# Exploring a nanobody interface on a Frankia regulator

An arginine stood out on a helical patch of the target, a putative transcriptional regulator from Frankia. An arginine can offer a binder a charged tip, a greasy stem and a backbone for hydrogen bonding, and the starting nanobody was modelled against this one. All structures and binding effects here were computed, and none was measured.

Target sequence: MSRKNAHHHGEAASESDADSAAGVQRVRERLRAIRQLRGLTQQQVADRCGLTRTAVTDLESGRRRDISLGQALIIASALDVDLGRLLDPEPLDIVLARVQ

Starting nanobody: QVQLVESGGGLVQPRGSLRLSCAASGFTFSDYNYSWYRQAPGKEREMVSTIYPNIGLTNYSDSVKGRFTISRDNAKNTVYLHMNSLKPEDTAVYYCNAFNRYSNPWGQGTQVTVSS

This is the structural model for those sequences.
Amino acid sequence: MSRKNAHHHGEAASESDADSAAGVQRVRERLRAIRQLRGLTQQQVADRCGLTRTAVTDLESGRRRDISLGQALIIASALDVDLGRLLDPEPLDIVLARVQ
Amino acid sequence: QVQLVESGGGLVQPRGSLRLSCAASGFTFSDYNYSWYRQAPGKEREMVSTIYPNIGLTNYSDSVKGRFTISRDNAKNTVYLHMNSLKPEDTAVYYCNAFNRYSNPWGQGTQVTVSS
């Protein structure tokens, strides 16, 4: 009984993980693209955020699969971009045109 | 054009306190984020603290957390670094930095020396 409920819960958790992963992937791609647009190195972003350079490289490369809300806020501020741009569902090239 | 002038540096005894000021001029103060960096002799410049006025966030390096506080006074266009519980390893030239998407100006720095 409880194992069957866990199995259904596991399926729902698996779909929730996939949705979360897609959102994190969008943020990662935008972080990297906007940093490059602004001409900033990973070290410069790390300095502004109080993160290590390794933490920034791991976030951009996908080695670290999750980004906390606090990190997203700090990084968006370090890039001088609204947090909503990191989550914007528009294609990347449209988002980049808007943050210029 | 943005100009940043640091002041308040000096010689202080261990466990003492000091307040640095960074007076900003030539721009709209709220258009920028502000950082303090420091550079000790023979070491690379390192971030100490950053304030993001528009979102109300502050950030600190691990080496100063709990001892230093960054703050701002919008009426005076000034950023402060309150330094408490000072240690000899805090000895450095402290630099004020402002940044946004368009510019990244630096001040000339102010010397802080904590006697050993």

Numbering runs sequentially along each chain, without an antibody scheme. Each mutant was made from the best design so far, called the baseline.

## Mutant 1

On this prediction, histidine in place of Asn33, valine in place of Thr50, arginine in place of Tyr52 and aspartate in place of Phe99 made binding far weaker.

The binder's Tyr52, in CDR2, had rested on target Ile74, Ser77 and Ala78 and hydrogen bonded to the backbone of that arginine, Arg48. Its Phe99, in CDR3, had leaned on target Arg48 and Ala78. The mutant had no reliable placement, plausibly because charges suited these largely nonpolar contacts poorly.

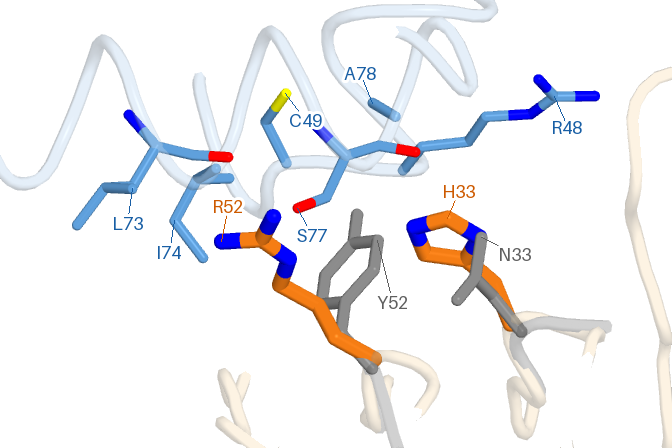
Arginine in place of Tyr52 and histidine in place of Asn33, overlaid on the earlier pose near target Arg48, Ile74 and Ser77, with old side chains gray, new ones orange and target residues blue. In every panel, a dashed line is a polar contact in that particular model; the text counts only contacts that most of the models share.

## Mutant 2

Applied to the baseline, glycine in place of Asn100, histidine in place of Arg101 and aspartate in place of Asn104 strongly disfavored predicted binding.

Both binder asparagines had only grazed the target. Its Arg101, however, had lain against target Arg38, Asp80 and Gln100, hydrogen bonding to the backbone of Val99 and Gln100 and, through its own backbone, to Asp80. No convincing complex emerged, and losing the arginine was the obvious suspect.

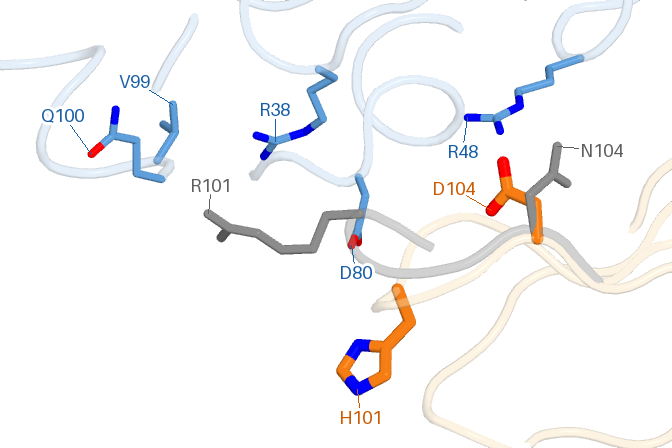
Histidine in place of Arg101 and aspartate in place of Asn104, overlaid on the earlier pose near target Arg38, Arg48 and Asp80.

## Mutant 3

With leucine in place of Ile55, leucine in place of Phe99 and glutamate in place of Asn100, the modelled interaction lost much of the baseline's strength.

The binding position became uncertain. Binder Leu99 may have covered target Arg48 and Ala78 less well than a flat ring, or the new glutamate may have been repelled by target Asp80.

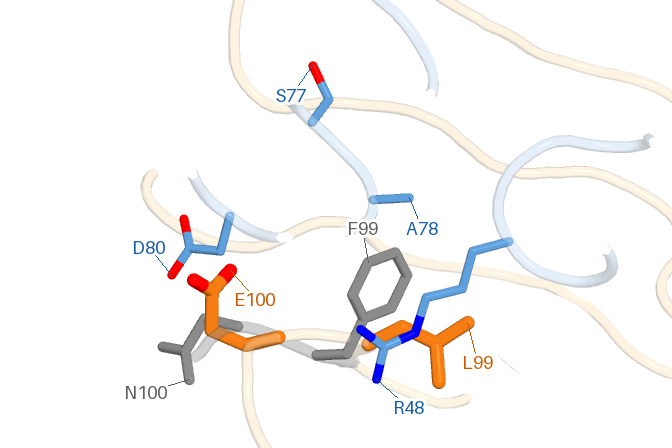
Leucine in place of Phe99 and glutamate in place of Asn100, overlaid on the earlier pose near target Arg48, Ala78 and Asp80.

## Mutant 4

Against the baseline, phenylalanine in place of Tyr52, tyrosine in place of Phe99, threonine in place of Asn100 and lysine in place of Arg101 lost heavily on predicted binding.

These conservative changes left no dependable pose. Lysine keeps arginine's charge but lacks its broad hydrogen-bonding head, which may have mattered at the backbone of target Val99 and Gln100.

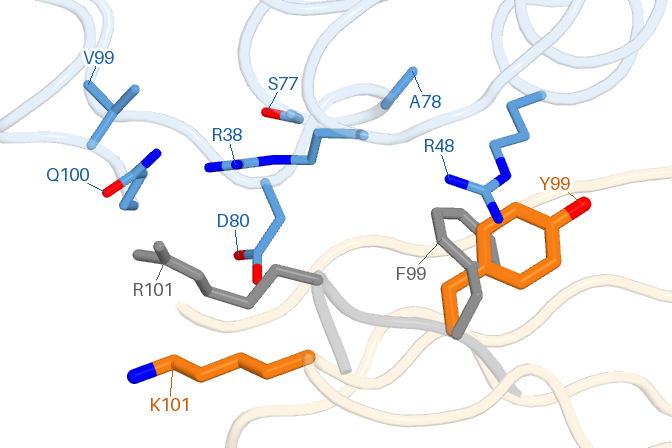
Lysine in place of Arg101 and tyrosine in place of Phe99, overlaid on the earlier pose near target Arg38, Arg48, Ala78 and Asp80.

## Mutant 5

The binder carrying threonine in place of Tyr52, serine in place of Asn100 and leucine in place of Arg101 badly underperformed the baseline in computed binding.

It could not be placed with confidence. It had lost both the ring over target Ile74 and the polar reach toward target Gln100, and either loss could have been responsible.

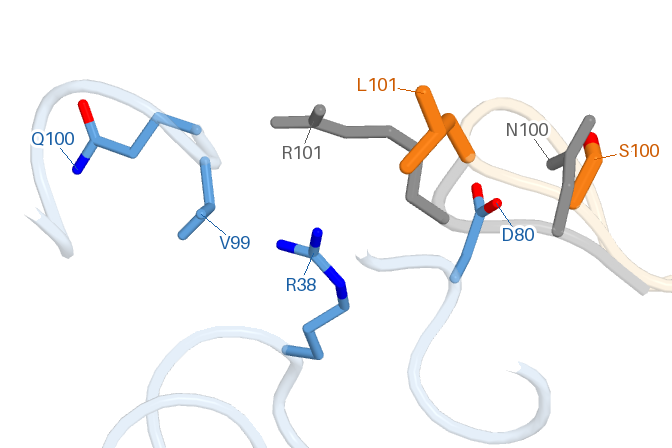
Leucine in place of Arg101 and serine in place of Asn100, overlaid on the earlier pose near target Arg38, Asp80 and Gln100.

## Mutant 6

Given only histidine in place of Arg101, the mutant was expected to fall far short of the baseline in binding.

This change alone was enough to leave no credible pose. Binder Arg101 had sat near the like charge of target Arg38, but its packing and hydrogen bonds apparently outweighed that repulsion. Histidine was probably too short to reproduce them.

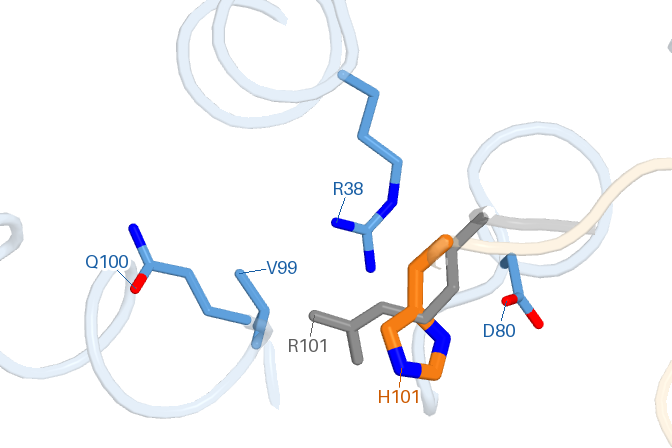
Histidine in place of Arg101, with target Arg38, Asp80, Val99 and Gln100.

## Mutant 7

Phenylalanine in place of Tyr52 was predicted to make binding stronger, and it entered the baseline.

The ring still covered target Ile74, Ser77 and Ala78. The hydrogen bond to the backbone of target Arg48 disappeared with the hydroxyl, but binder Thr50 picked one up to that same residue's backbone. This suggested that the ring was the important part, although the exchange did not fully explain the gain.

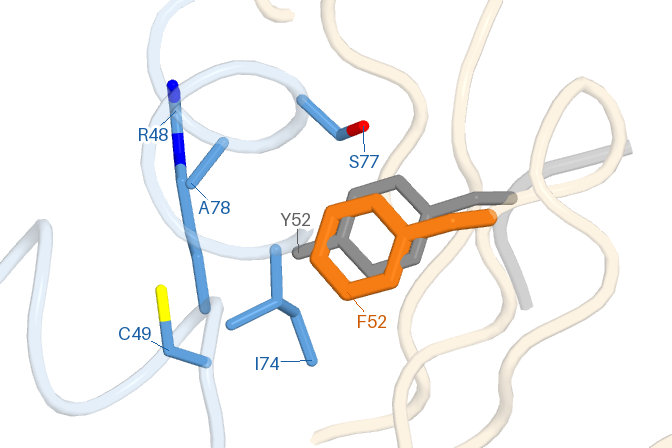
Phenylalanine in place of Tyr52, with target Arg48, Ile74, Ser77 and Ala78.

## Mutant 8

Applied to the baseline, glutamate in place of Asn104 was roughly neutral for predicted binding and was not kept.

The asparagine had only brushed target Arg48, whereas the glutamate formed a salt bridge with it. Surface ion pairs often barely repay the cost of shedding water and fixing flexible side chains, which may have been the case here.

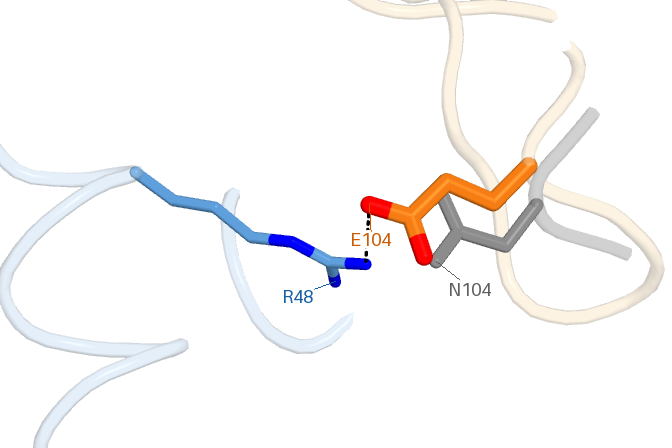
Glutamate in place of Asn104, with target Arg48.

## Mutant 9

With lysine in place of Asn33, methionine in place of Phe52, tryptophan in place of Ile55 and serine in place of Arg101, the computed interaction lost a great deal of strength against the baseline.

Binder Asn33 had hydrogen bonded to the backbone of target Ser77, and binder Ile55 had touched target Leu73. Both grew bulkier while the ring at 52 and the arginine disappeared. With no trustworthy pose, the blame could not be divided.

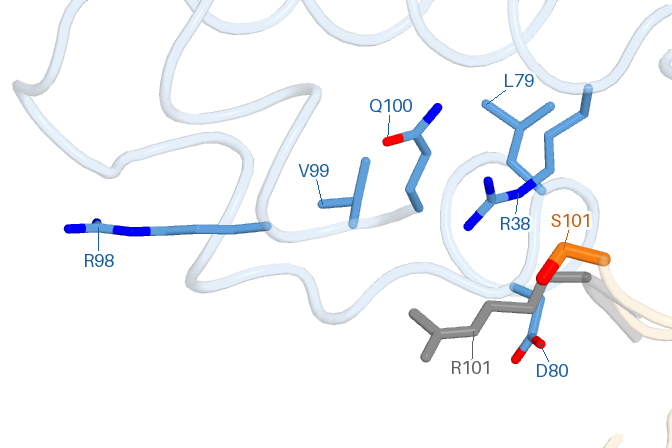
Serine in place of Arg101, overlaid on the earlier pose near target Arg38, Asp80 and Val99.

## Mutant 10

Against the baseline, valine in place of Thr50, methionine in place of Leu57 and tryptophan in place of Phe99 won on predicted binding, and all three were carried forward.

Binder Trp99 kept the contact with target Arg48 and Ala78 and added a hydrogen bond to the Ala78 backbone, which a phenyl ring cannot donate. Binder Met57 settled onto target Ile74, which leucine had only skimmed, while Val50 stayed against target Arg48 without threonine's hydrogen bond.

Elsewhere, binder Met47 gained packing with target Gly50, and binder Phe52 and Asn59 lost theirs with target Ala78 and Cys49, respectively. A better overall fit seemed plausible, but no single change could take the credit.

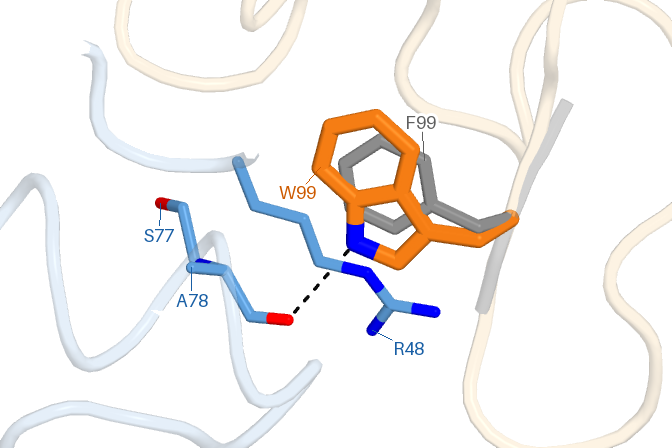
Tryptophan in place of Phe99, with target Arg48, Ser77 and Ala78.

## Mutant 11

Carrying glutamine in place of Phe52, threonine in place of Asn100, serine in place of Tyr102 and glycine in place of Ser103, the binder greatly underperformed the baseline in modelled binding.

No clear pose remained. Of the replaced residues, only Phe52 had made firm contact, with target Ile74 and Ser77. A flexible amide probably stood in poorly for that ring, though the other changes might also have loosened CDR3.

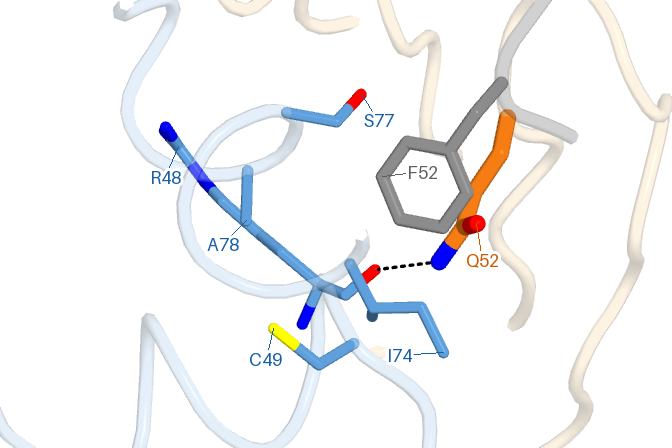
Glutamine in place of Phe52, with target Arg48, Ile74 and Ser77.

## Mutant 12

Given leucine in place of Phe52, alanine in place of Met57 and tyrosine in place of Arg101, binding was expected to fall far below the baseline's.

The nanobody shifted. Its residues 52 and 57 left target Ile74 for the area around Leu37, and its Tyr101 met target Gln25 and Arg26 instead of Asp80. These new contacts more likely reflected a lost site than a useful alternative.

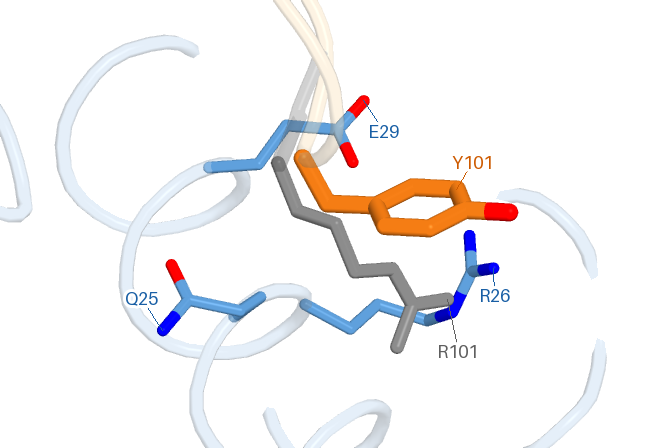
Tyrosine in place of Arg101 near target Gln25, Arg26 and Glu29, with the old binder overlaid on the new pose.

## Mutant 13

On this prediction, histidine in place of Trp99 made binding little different, so tryptophan stayed.

Histidine remained against target Arg48 but lost the packing and hydrogen bond at Ala78. Meanwhile, binder Asn33 gained a hydrogen bond to target Ser77, and binder Phe52 reached target Cys49. Either these compensated, or tryptophan's extra bond mattered less than having a ring against the arginine.

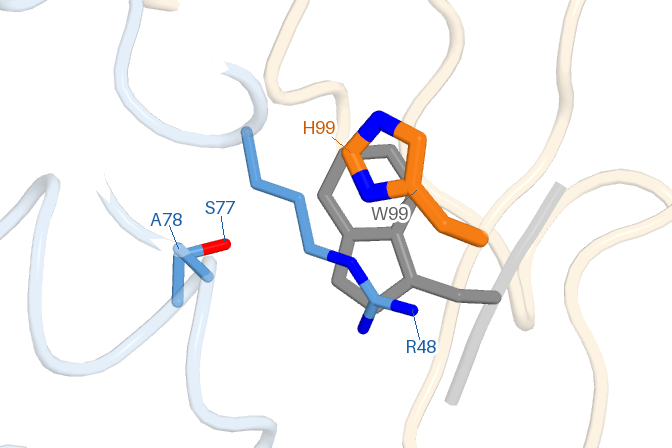
Histidine in place of Trp99, with target Arg48, Ser77 and Ala78.

## Mutant 14

Applied together to the baseline, phenylalanine in place of Tyr32, tyrosine in place of Phe52, glutamine in place of Asn59 and glutamate in place of Asn104 favored predicted binding. All four were kept.

Binder Tyr52 regained its hydrogen bond to the backbone of target Arg48 and also pressed against that residue, while binder Glu104 paired with its charge. Binder Gln59 gave up hydrogen bonds to the backbone of target Cys49 and Gly50 but lay against both Gly50 and Ile74. Binder position 32 made no lasting contact before or after. Elsewhere, binder Trp99 added a hydrogen bond to the backbone of target Ser77, and binder Met47 left target Gly50.

Tyrosine had earlier lost to phenylalanine, and the glutamate alone had been neutral. Their value may have depended on the new surroundings, or the gain may have come from the other changes.

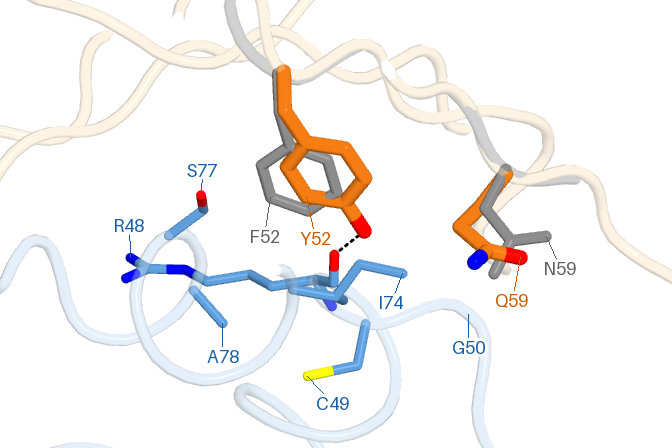
Tyrosine in place of Phe52 and glutamine in place of Asn59, with target Arg48, Gly50 and Ile74.

## Mutant 15

With glycine in place of Tyr52, asparagine in place of Ile55, serine in place of Asn100 and phenylalanine in place of Tyr102, the predicted interaction was much weaker than the baseline's.

Binder Tyr52 and Ile55 had together covered target Leu73 and Ile74. Removing one side chain and making the other polar probably deprived this greasy patch of its partners, and the model found no secure placement.

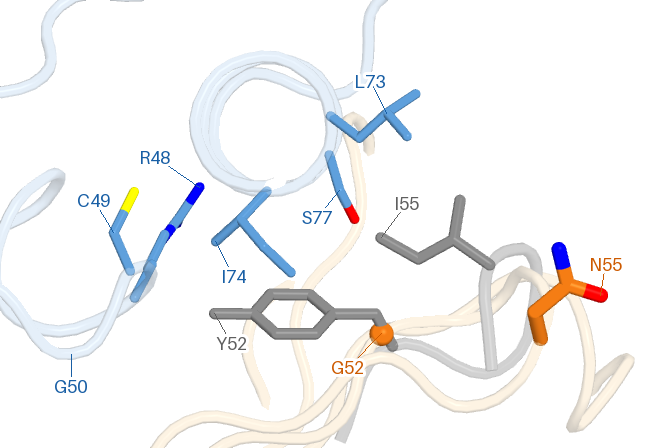
Glycine in place of Tyr52 and asparagine in place of Ile55, with target Arg48, Leu73 and Ile74.

## Mutant 16

Against the baseline, arginine in place of Val50, leucine in place of Tyr52, lysine in place of Arg101 and aspartate in place of Glu104 lost by a wide margin on computed binding.

The pose was unresolved. Beyond the loss of binder Tyr52 and Arg101, the new arginine may have repelled target Arg48, and aspartate may have been too short for the salt bridge.

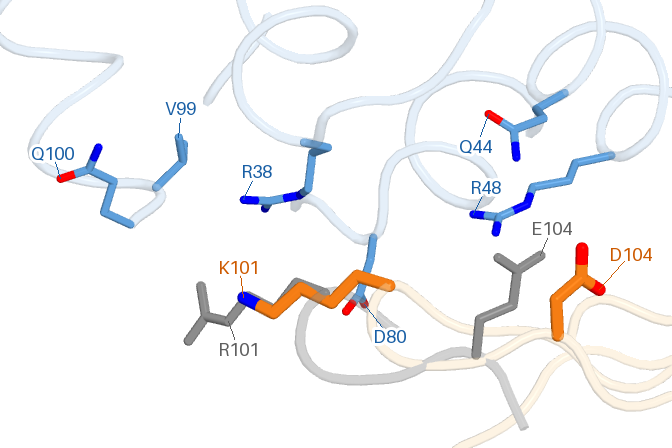
Lysine in place of Arg101 and aspartate in place of Glu104, with target Arg38, Arg48 and Asp80.

## Mutant 17

The binder carrying valine in place of Tyr52, serine in place of Asn100, glutamate in place of Arg101 and glutamine in place of Tyr102 severely underperformed the baseline in predicted binding.

Glutamate might have seemed a natural partner for target Arg38, but acidic Asp80 was nearby too. The nanobody moved instead, its Glu101 pairing with target Arg30 close to the like charge of Glu29, and its Val52 scarcely reaching the target. The new salt bridge apparently could not replace the original interface.

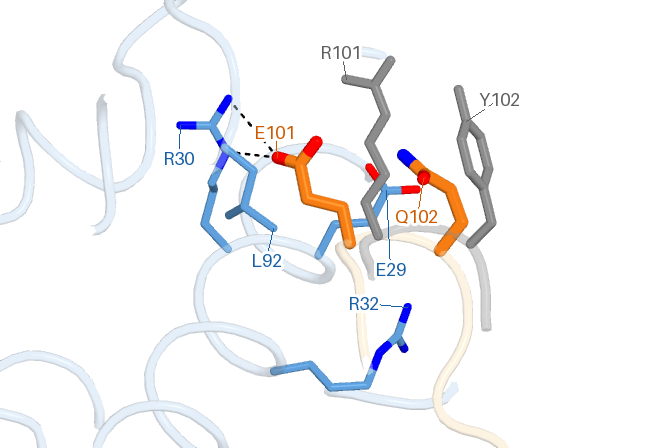
Glutamate in place of Arg101 and glutamine in place of Tyr102 near target Glu29, Arg30 and Arg32, with the old binder overlaid on the new pose.

## Mutant 18

Given serine in place of Tyr52, tyrosine in place of Met57 and tyrosine in place of Arg101, the mutant was expected to bind far less well than the baseline.

No reliable complex formed. The added rings seemingly made up for neither the ring lost from target Arg48 and Ile74 nor the arginine lost beside target Asp80.

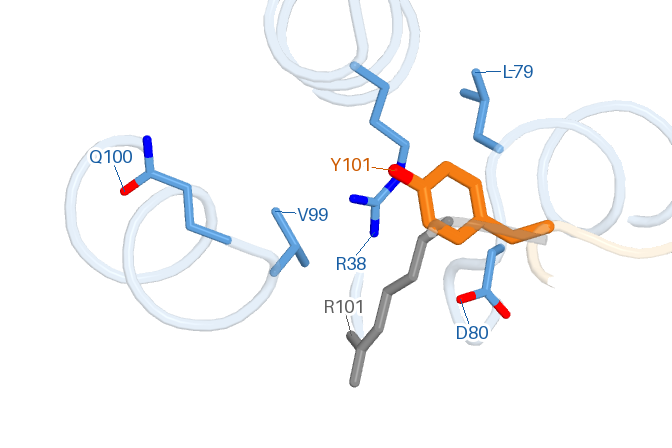
Tyrosine in place of Arg101, with target Arg38, Asp80 and Gln100.

## The best design and what the target wanted

Mutant 14 was the best overall, with far better predicted binding than the start. It differed by Phe32, Val50, Met57, Gln59, Trp99 and Glu104, and its interface was modelled with confidence.

Final nanobody: QVQLVESGGGLVQPRGSLRLSCAASGFTFSDFNYSWYRQAPGKEREMVSVIYPNIGMTQYSDSVKGRFTISRDNAKNTVYLHMNSLKPEDTAVYYCNAWNRYSEPWGQGTQVTVSS

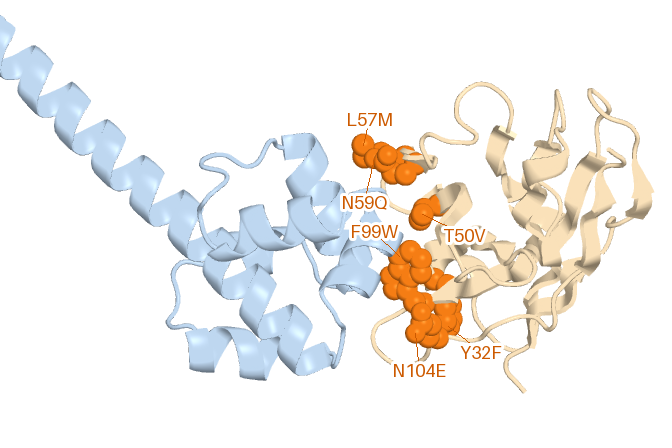
The whole final complex, with the target pale blue, the binder pale orange and side chains that differ from the start as orange spheres.

The predictions most clearly favored arginine at binder position 101, beside target Asp80 and Gln100, despite nearby Arg38. Every mutant replacing it fared far worse, though only histidine was tested alone. They also favored phenylalanine or tyrosine at binder position 52, over target Ile74 and Ser77, and a ring at binder position 99 against target Arg48, where tryptophan and histidine did about equally well.

Around that core, the favored binder placed hydrophobic Ile55 and Met57 on the target's Leu73 and Ile74 patch, with its Gln59 alongside. Its Asn33 bonded to the backbone of target Ser77, and its framework Tyr37 and Met47 rested on target Asp47. The salt bridge from binder Glu104 to target Arg48 was compatible with this arrangement but brought no clear gain alone.

The predictions argued against small, aliphatic or nonaromatic polar residues at binder position 52, and against aspartate or leucine at 99, although these always came with other changes. Above all, they favored keeping both rings and the binder's arginine while adjusting the packing around them.